Q: What surface does this nanobody cover on its target, an archaeal peptidyl-tRNA hydrolase?

A: A patch of helices, loops and a strand, mixing hydrophobic and acidic side chains. All structures and binding outcomes here are computational estimates, not measurements.

Q: The target sequence is: MQQETEKSYKQCIVIRADLKLTKGKAAVQAAHASILSYELAPIEDRERWKQQGQKKVVLKVYSLEELKKLRDAAEKLGLPCAIVEDAGLTEVPPGTVTALGIGPASAEEIDKVTGHLKLL

The starting binder is: QVQLQESGGGLVQAGGSLRLSCTTSGFTSRTKVMSWFRQAPGEEREFVGAIRLARGVTDYADSVKGRFTISRDNAKNTFYLQMNSLKTEDTAVYYCAALSLVSSGNWGLEDYWGQGTQVTVSS

Folding the sequences together gives this model.
């Protein structure tokens, strides 16, 4: 029996808008980020997130420095997170950091890191 | 290079306890999770439990919750699996593994595995 709780679960994906990726390439980076951060999450959090519908929010930043600050903040809170580095995009050099995945985790904790960011 | 070595396996009677050790080297800031897995003969490798290295958050498979505990000793670069109330179905080769983000422009996680240690629980 699942006890209803206040916690909602989500995953946030942060894209570097300054790279001006095409829609398809940005979608692929988001997919990479989603899987990477999911694999780092505790199993209970993954299952609750899936049960709630796998809410994902895609947000943007405009620099590598901003993205790294978010990664560092998520790590300090113990949130699962992962940087995506491009290996095959033709419009950016190999090794370019393109995205950051955070979660799945409680929305309340994720909002402490990303609540000020705008949607992509 | 990330390396892991398990130790502490052996023969133990049902209801007993055993502590496994995983000695590690080469962990970096990209190494995020240390896990224990087990494999009985003829079966697929099964998740046992994990610890997230940033804050020490643990999670466990349902079959071992309440009986097994993961801990770490940073000074000795060693993780432990404390196994209590052992059952014959816990008989398996136990592996520790580490999960790291890849740094070379790949969109992946890289896993590193120990050689395994045998745990045999007799009735």
């Amino acid at each position: 029996m699942q006890q209803e709780t206040e916690k909602s679960y989500k995953q946030c994906i942060v894209i570097r808008a300054d790279l001006k990726l095409t829609k398809g390439k940005a979608a692929v980076q988001a997919a990479h980020a989603s899987i990477l951060s999911y694999e780092l999450a505790p199993i209970e959090d993954r299952e609750r997130w899936k049960q709630q519908g796998q809410k994902k929010v895609v947000l943007k930043v405009y620099s590598l420095e901003e993205l790294k600050k978010l990664r560092d903040a998520a790590e300090k809170l113990g949130l699962p997170c992962a940087i995506v580095e491009d290996a095959g995009l033709t419009e950016v050099p190999p090794g370019t950091v393109t995205a950051l995945g955070i979660g799945p985790a409680s929305a309340e904790e994720i909002d402490k890191v990303t609540g000020h960011l705008k949607l992509l | 290079q990330v390396q892991l070595q398990e130790s502490g396996g052996g023969l133990v009677q049902a209801g007993g306890s055993l502590r496994l050790s995983c000695t590690t080297s080469g962990f970096t800031s990209r190494t995020k999770v240390m896990s224990w897995f087990r494999q009985a003969p003829g079966e697929e490798r099964e998740f046992v439990g994990a610890i997230r290295l940033a804050r020490g958050v643990t999670d466990y498979a349902d079959s071992v919750k309440g009986r097994f505990t993961i801990s770490r000793d940073n000074a000795k670069n060693t993780f432990y699996l404390q196994m209590n109330s052992l059952k014959t179905e816990d008989t398996a080769v136990y592996y520790c593994a580490a999960l790291s983000l890849v740094s070379s422009g790949n969109w992946g996680l890289e896993d590193y595995w120990g050689q395994g240690t045998q745990v045999t629980v007799s009735s």

Numbering is sequential along each chain, not by antibody convention. Binder Asp59 in CDR2 touches target Pro42 and hydrogen-bonds to Ile43's backbone, while Trp107 in CDR3 lies against target His32 and Val84 through Ala87. Would one expect D59E+W107Y to bind less well?

A: Yes, weaker binding is predicted, so the start remains the incumbent, our best so far. No reliable pose emerges to explain why.

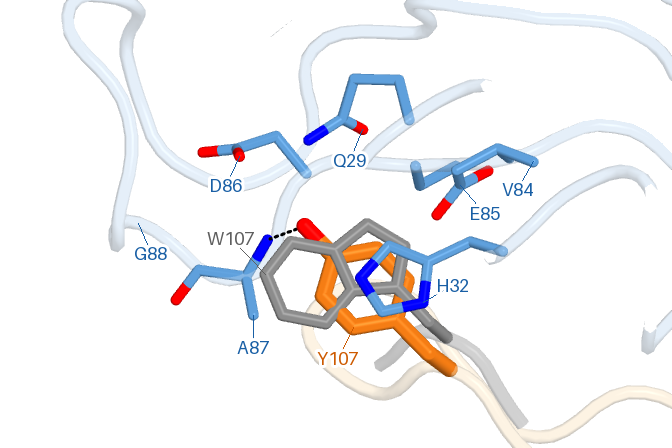
W107Y near target His32 and Val84 through Ala87, with the old side chain gray, the new orange and target residues blue. Each close-up shows one of several predicted models, with close polar atoms joined by dashes; the description keeps to bonds found in a majority of the models.

Q: Binder Lys32 in CDR1 touches target Leu40 and salt-bridges to Glu75; Leu101 in CDR3 meets target Ala82. Where does K32F+L101M stand?

A: Far behind the incumbent in predicted binding, with no dependable pose. Phenylalanine cannot keep the salt bridge, but either replacement could be responsible.

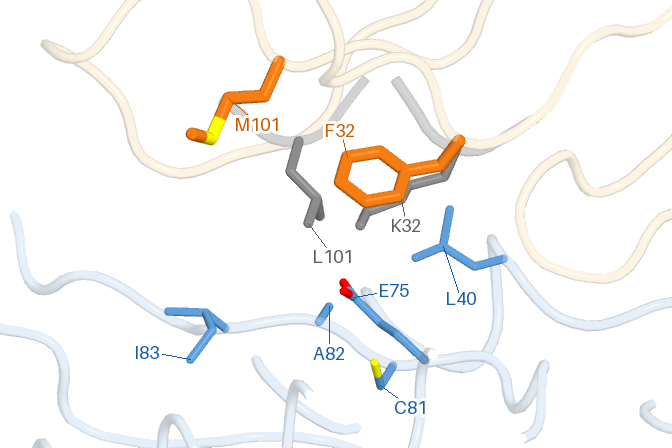
K32F+L101M overlaid on the earlier pose, near target Leu40, Glu75 and Ala82.

Q: Binder Arg52 in CDR2 hydrogen-bonds to the target backbone at Leu40 and Ala41 and touches Pro42; Asn106 in CDR3 grazes target Glu85 and Ala87. What does R52G+N106F do?

A: Predicted binding becomes much weaker, and placement is uncertain. Losing the whole arginine side chain plausibly contributes.

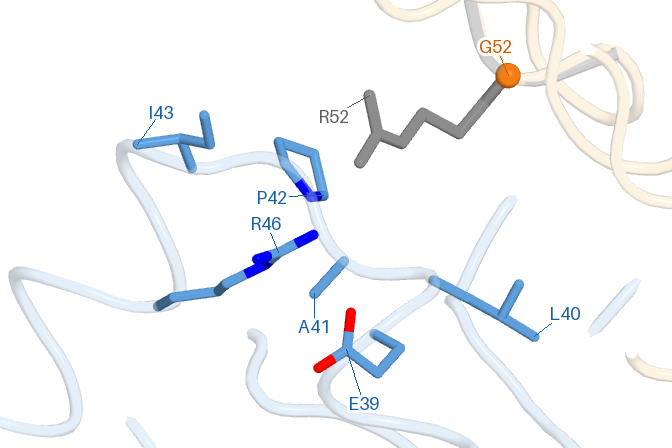
R52G overlaid on the earlier pose, near target Leu40, Ala41 and Pro42.

Q: Binder Leu99 in CDR3 only brushes target Glu39 and Leu40, and Trp107 still covers target His32 and Val84 through Ala87. Does L99R+W107Y compromise binding?

A: No, it is a predicted improvement and becomes the incumbent. Arg99 salt-bridges to target Glu39, hydrogen-bonds to its backbone and rests against Leu40, though near the like-charged Arg46. Tyr107 keeps tryptophan's packing and adds hydrogen bonds to target Asp86 and Ala87's backbone. These polar contacts probably help, but their contributions cannot be separated.

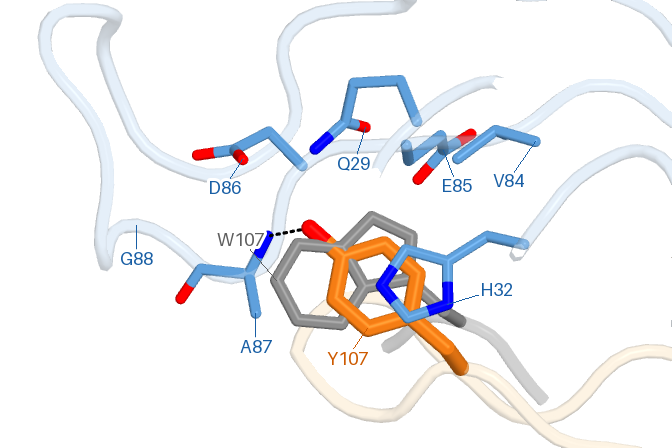
W107Y near target His32, Asp86 and Ala87.

Q: Binder Arg52 contacts target Leu40 and Pro42, and Arg99 now pairs with target Glu39. Is R52S+R99D predicted to bind less well?

A: Yes, far weaker binding is expected, without a trustworthy pose. Aspartate would likely repel target Glu39, and serine may be too short to replace arginine's contacts.

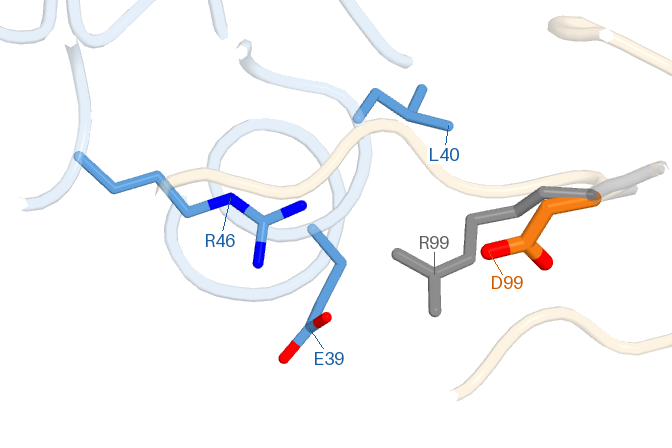
R99D overlaid on the earlier pose, near target Glu39, Leu40 and Arg46.

Q: In the incumbent, Arg30 in CDR1 salt-bridges to target Glu85, and Arg55 in CDR2 leans on target Lys76. Where does R30H+R55K fall?

A: About level in the predictions, so the incumbent stays. His30 has no lasting contact, while Lys55 touches target Lys76 and Gly78 and hydrogen-bonds to Lys76's backbone. The salt bridge may be dispensable, or its loss offset.

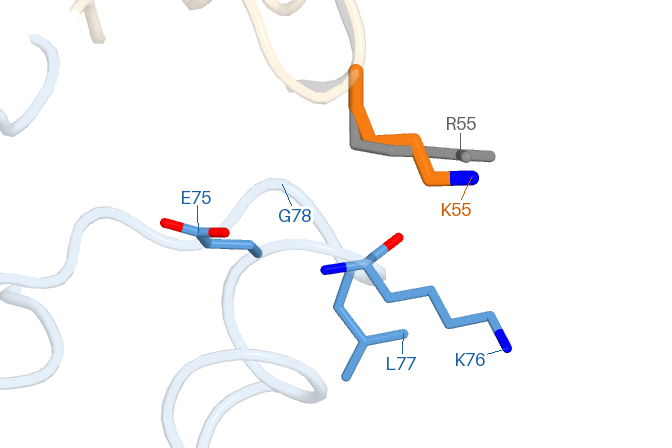
R55K near target Lys76 and Gly78, with the old binder overlaid on the new pose.

Q: Binder Arg55 meets target Lys76, while Gly108 in CDR3 scarcely reaches target Leu36. What follows from R55Q+G108L?

A: Modelled binding weakens. Gln55 touches target Lys76 and Gly78, and Leu108 gains little. Elsewhere, binder Arg30, Ala54 and Leu101 lose contact with target Glu85, Glu75 and Leu36 respectively, suggesting a wider shift in fit.

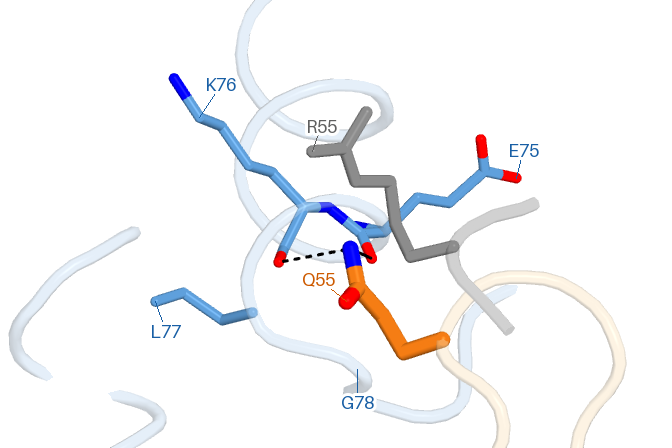
R55Q near target Glu75, Lys76 and Gly78.

Q: At those same binder positions, beside target Lys76 and Leu36, does R55T+G108E hurt binding?

A: Yes, severely, by prediction. No convincing pose forms, though making the binder more negative may suit this acidic surface poorly.

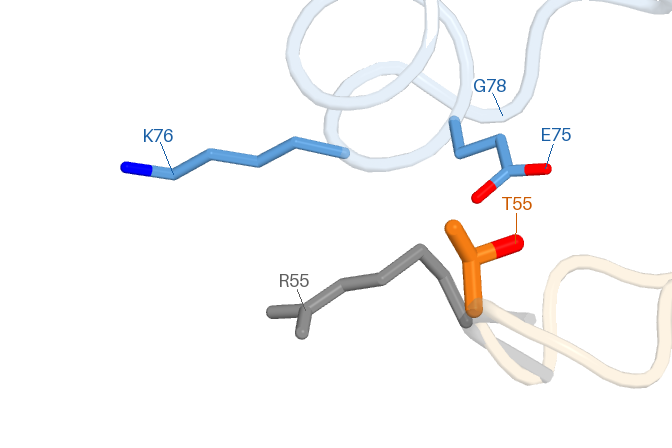
R55T overlaid on the earlier pose, near target Glu75, Lys76 and Gly78.

Q: Binder Asp59 now just rests on target Pro42, and Gly108 skims target Leu36. Is D59S+G108S expected to bind less well than the incumbent?

A: Yes, its predicted binding is much weaker. The pose is unresolved, and those modest contacts do not explain so large a drop.

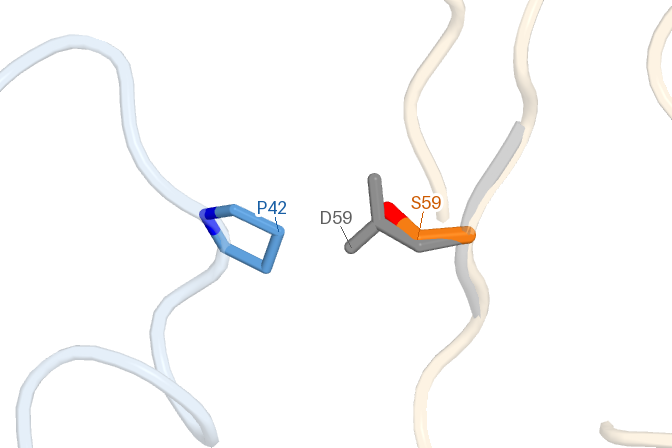
D59S overlaid on the earlier pose, near target Pro42.

Q: Binder Arg99 pairs with target Glu39, and Tyr107 hydrogen-bonds to target Asp86 and Ala87. How does R99L+Y107F compare with the incumbent?

A: It falls behind in predicted binding. Leu99 hardly reaches target Glu39 or Leu40, and Phe107 keeps the ring's packing without the hydrogen bonds. This suggests that the polar contacts matter at one or both positions.

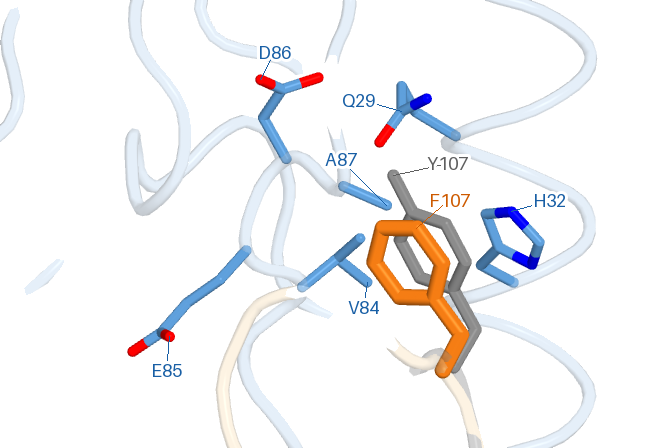
Y107F near target His32, Asp86 and Ala87.

Q: Binder Arg52 sits against target Leu40 and Pro42, and Tyr107 spans target His32 and Val84 through Ala87. What is the effect of R52F+Y107V?

A: Computed binding drops sharply, with no settled pose. Neither new side chain can form the old hydrogen bonds, which may contribute.

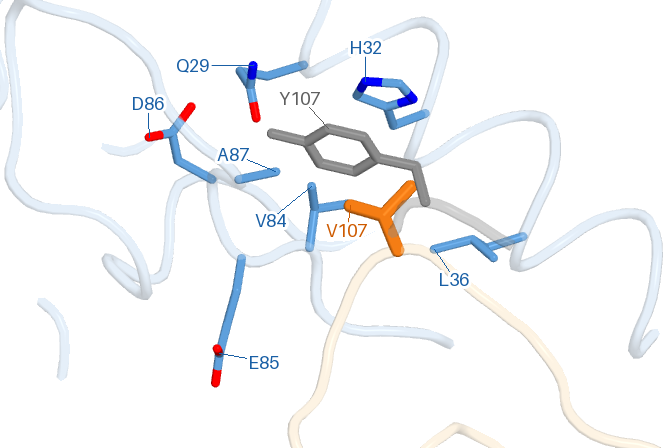
Y107V near target His32, Leu36 and Val84 through Ala87.

Q: Binder Arg55 touches target Lys76, and Ser104 in CDR3 touches target Glu85. Does R55T+S104H compromise binding?

A: Yes, it is predicted to. Thr55 contacts target Glu75, Lys76 and Gly78, but His104 only grazes target Glu85, and binder Tyr107 loses its hydrogen bond to target Asp86. A looser CDR3 fit may be the cost.

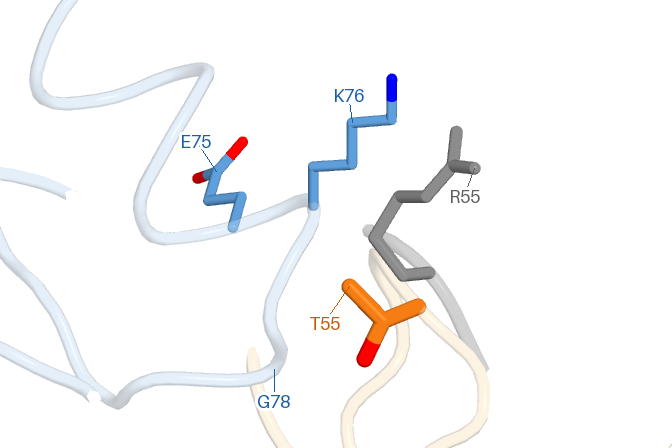
R55T near target Glu75, Lys76 and Gly78.

Q: Binder Tyr107 has its ring packing and hydrogen bonds to target Asp86 and Ala87, while Gly108 brushes target Leu36. Is Y107T+G108F predicted to bind less well?

A: No, better binding is expected, and this variant becomes the incumbent. Thr107 touches target Leu36 and hydrogen-bonds to Glu85's backbone, while Phe108 still only brushes Leu36. Binder Ser104 leaves target Glu85, but Ser103 hydrogen-bonds to it, and binder Gly105 bonds backbone to backbone with target Ala87. Together, the replacements seem to reseat CDR3 along the target strand.

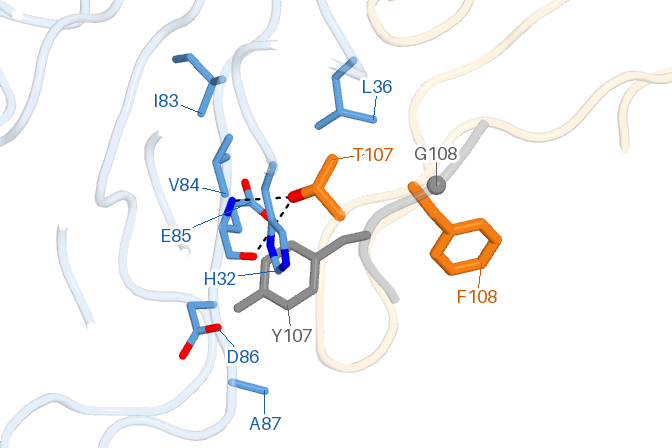
Y107T+G108F near target Leu36, Glu85 and Ala87.

Q: Here binder Arg52 hydrogen-bonds to the target backbone at Leu40 and Ala41, near the like-charged Arg46, and Asp59 to that of target Ile43. Both touch target Pro42. Where does R52Y+D59E stand?

A: Ahead in predicted binding, making it the incumbent. Tyr52 lies against target Ala41 and Pro42. Glu59 touches target Pro42 and Ile43 and hydrogen-bonds to the backbone of Ile43 and Glu44, despite Glu44's matching charge. Binder Arg55 trades target Lys76 for Leu77's backbone and a salt bridge with Glu109. Less repulsion from target Arg46 and glutamate's longer reach may help, although D59E also appears in a losing variant, so context may matter.

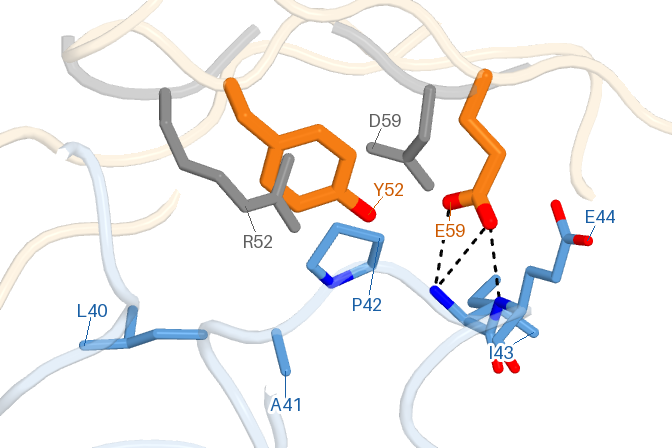
R52Y+D59E near target Ala41, Pro42, Ile43 and Glu44.

Q: Binder Gly105 bonds to the backbone of target Ala87, and Thr107 now touches target Leu36 and hydrogen-bonds to Ile83 and Glu85. What consequence does G105N+T107Y have?

A: Predicted binding becomes far weaker, and the incumbent stays. Tyr107 regains ring packing and bonds to target Ala87's backbone, but threonine's hydrogen bonds vanish, Asn105 makes no stable contact, and binder Ser103 releases target Glu85. This loop arrangement may depend on small residues at either or both positions.

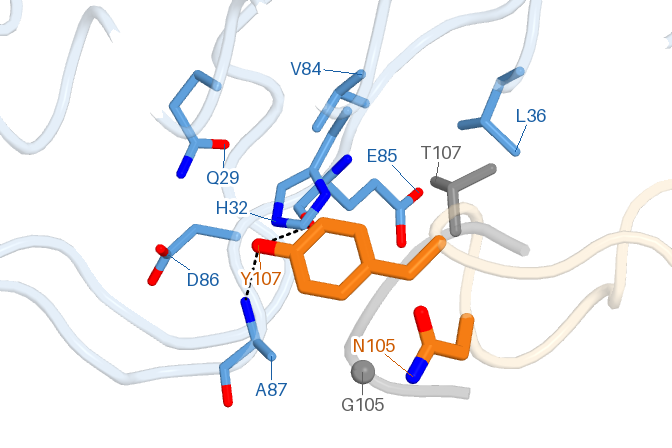
G105N+T107Y near target His32, Glu85 and Ala87.

Q: Which design is best overall?

A: The one carrying R52Y+D59E+L99R+W107T+G108F. It is predicted to bind far better than the start, with moderate confidence in its interface.

Its sequence is: QVQLQESGGGLVQAGGSLRLSCTTSGFTSRTKVMSWFRQAPGEEREFVGAIYLARGVTEYADSVKGRFTISRDNAKNTFYLQMNSLKTEDTAVYYCAARSLVSSGNTFLEDYWGQGTQVTVSS

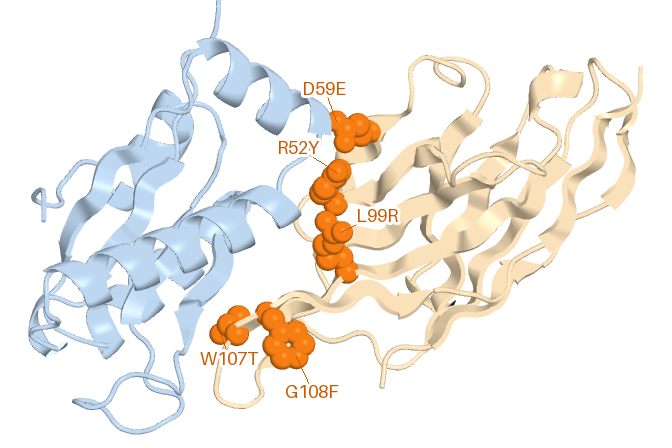
The final complex, with the target pale blue, the binder pale orange and side chains differing from the start as orange spheres.

Q: What does this target want from a binder?

A: The predictions favor positive side chains facing its glutamates: binder Lys32, Arg55 and Arg99 opposite target Glu75, Glu109 and Glu39. Binder Phe47, Leu101 and Leu109 supply hydrophobic cover for target Ile43, Ala82, Leu40 and Leu36. Around target Pro42, the favored pair is binder Tyr52 for packing and Glu59 for backbone hydrogen bonds. Along target Ile83 through Ala87, it is a CDR3 with small, hydrogen-bonding Ser103, Gly105 and Thr107, accompanied by Phe108.

The cautions are tentative because the replacements come in pairs. The predictions disfavor variants that put acids at binder positions 99 or 108, remove the charge at 32 or 55, shrink 52 to glycine or serine, or enlarge 105 and 107 together once the loop lies along the target strand.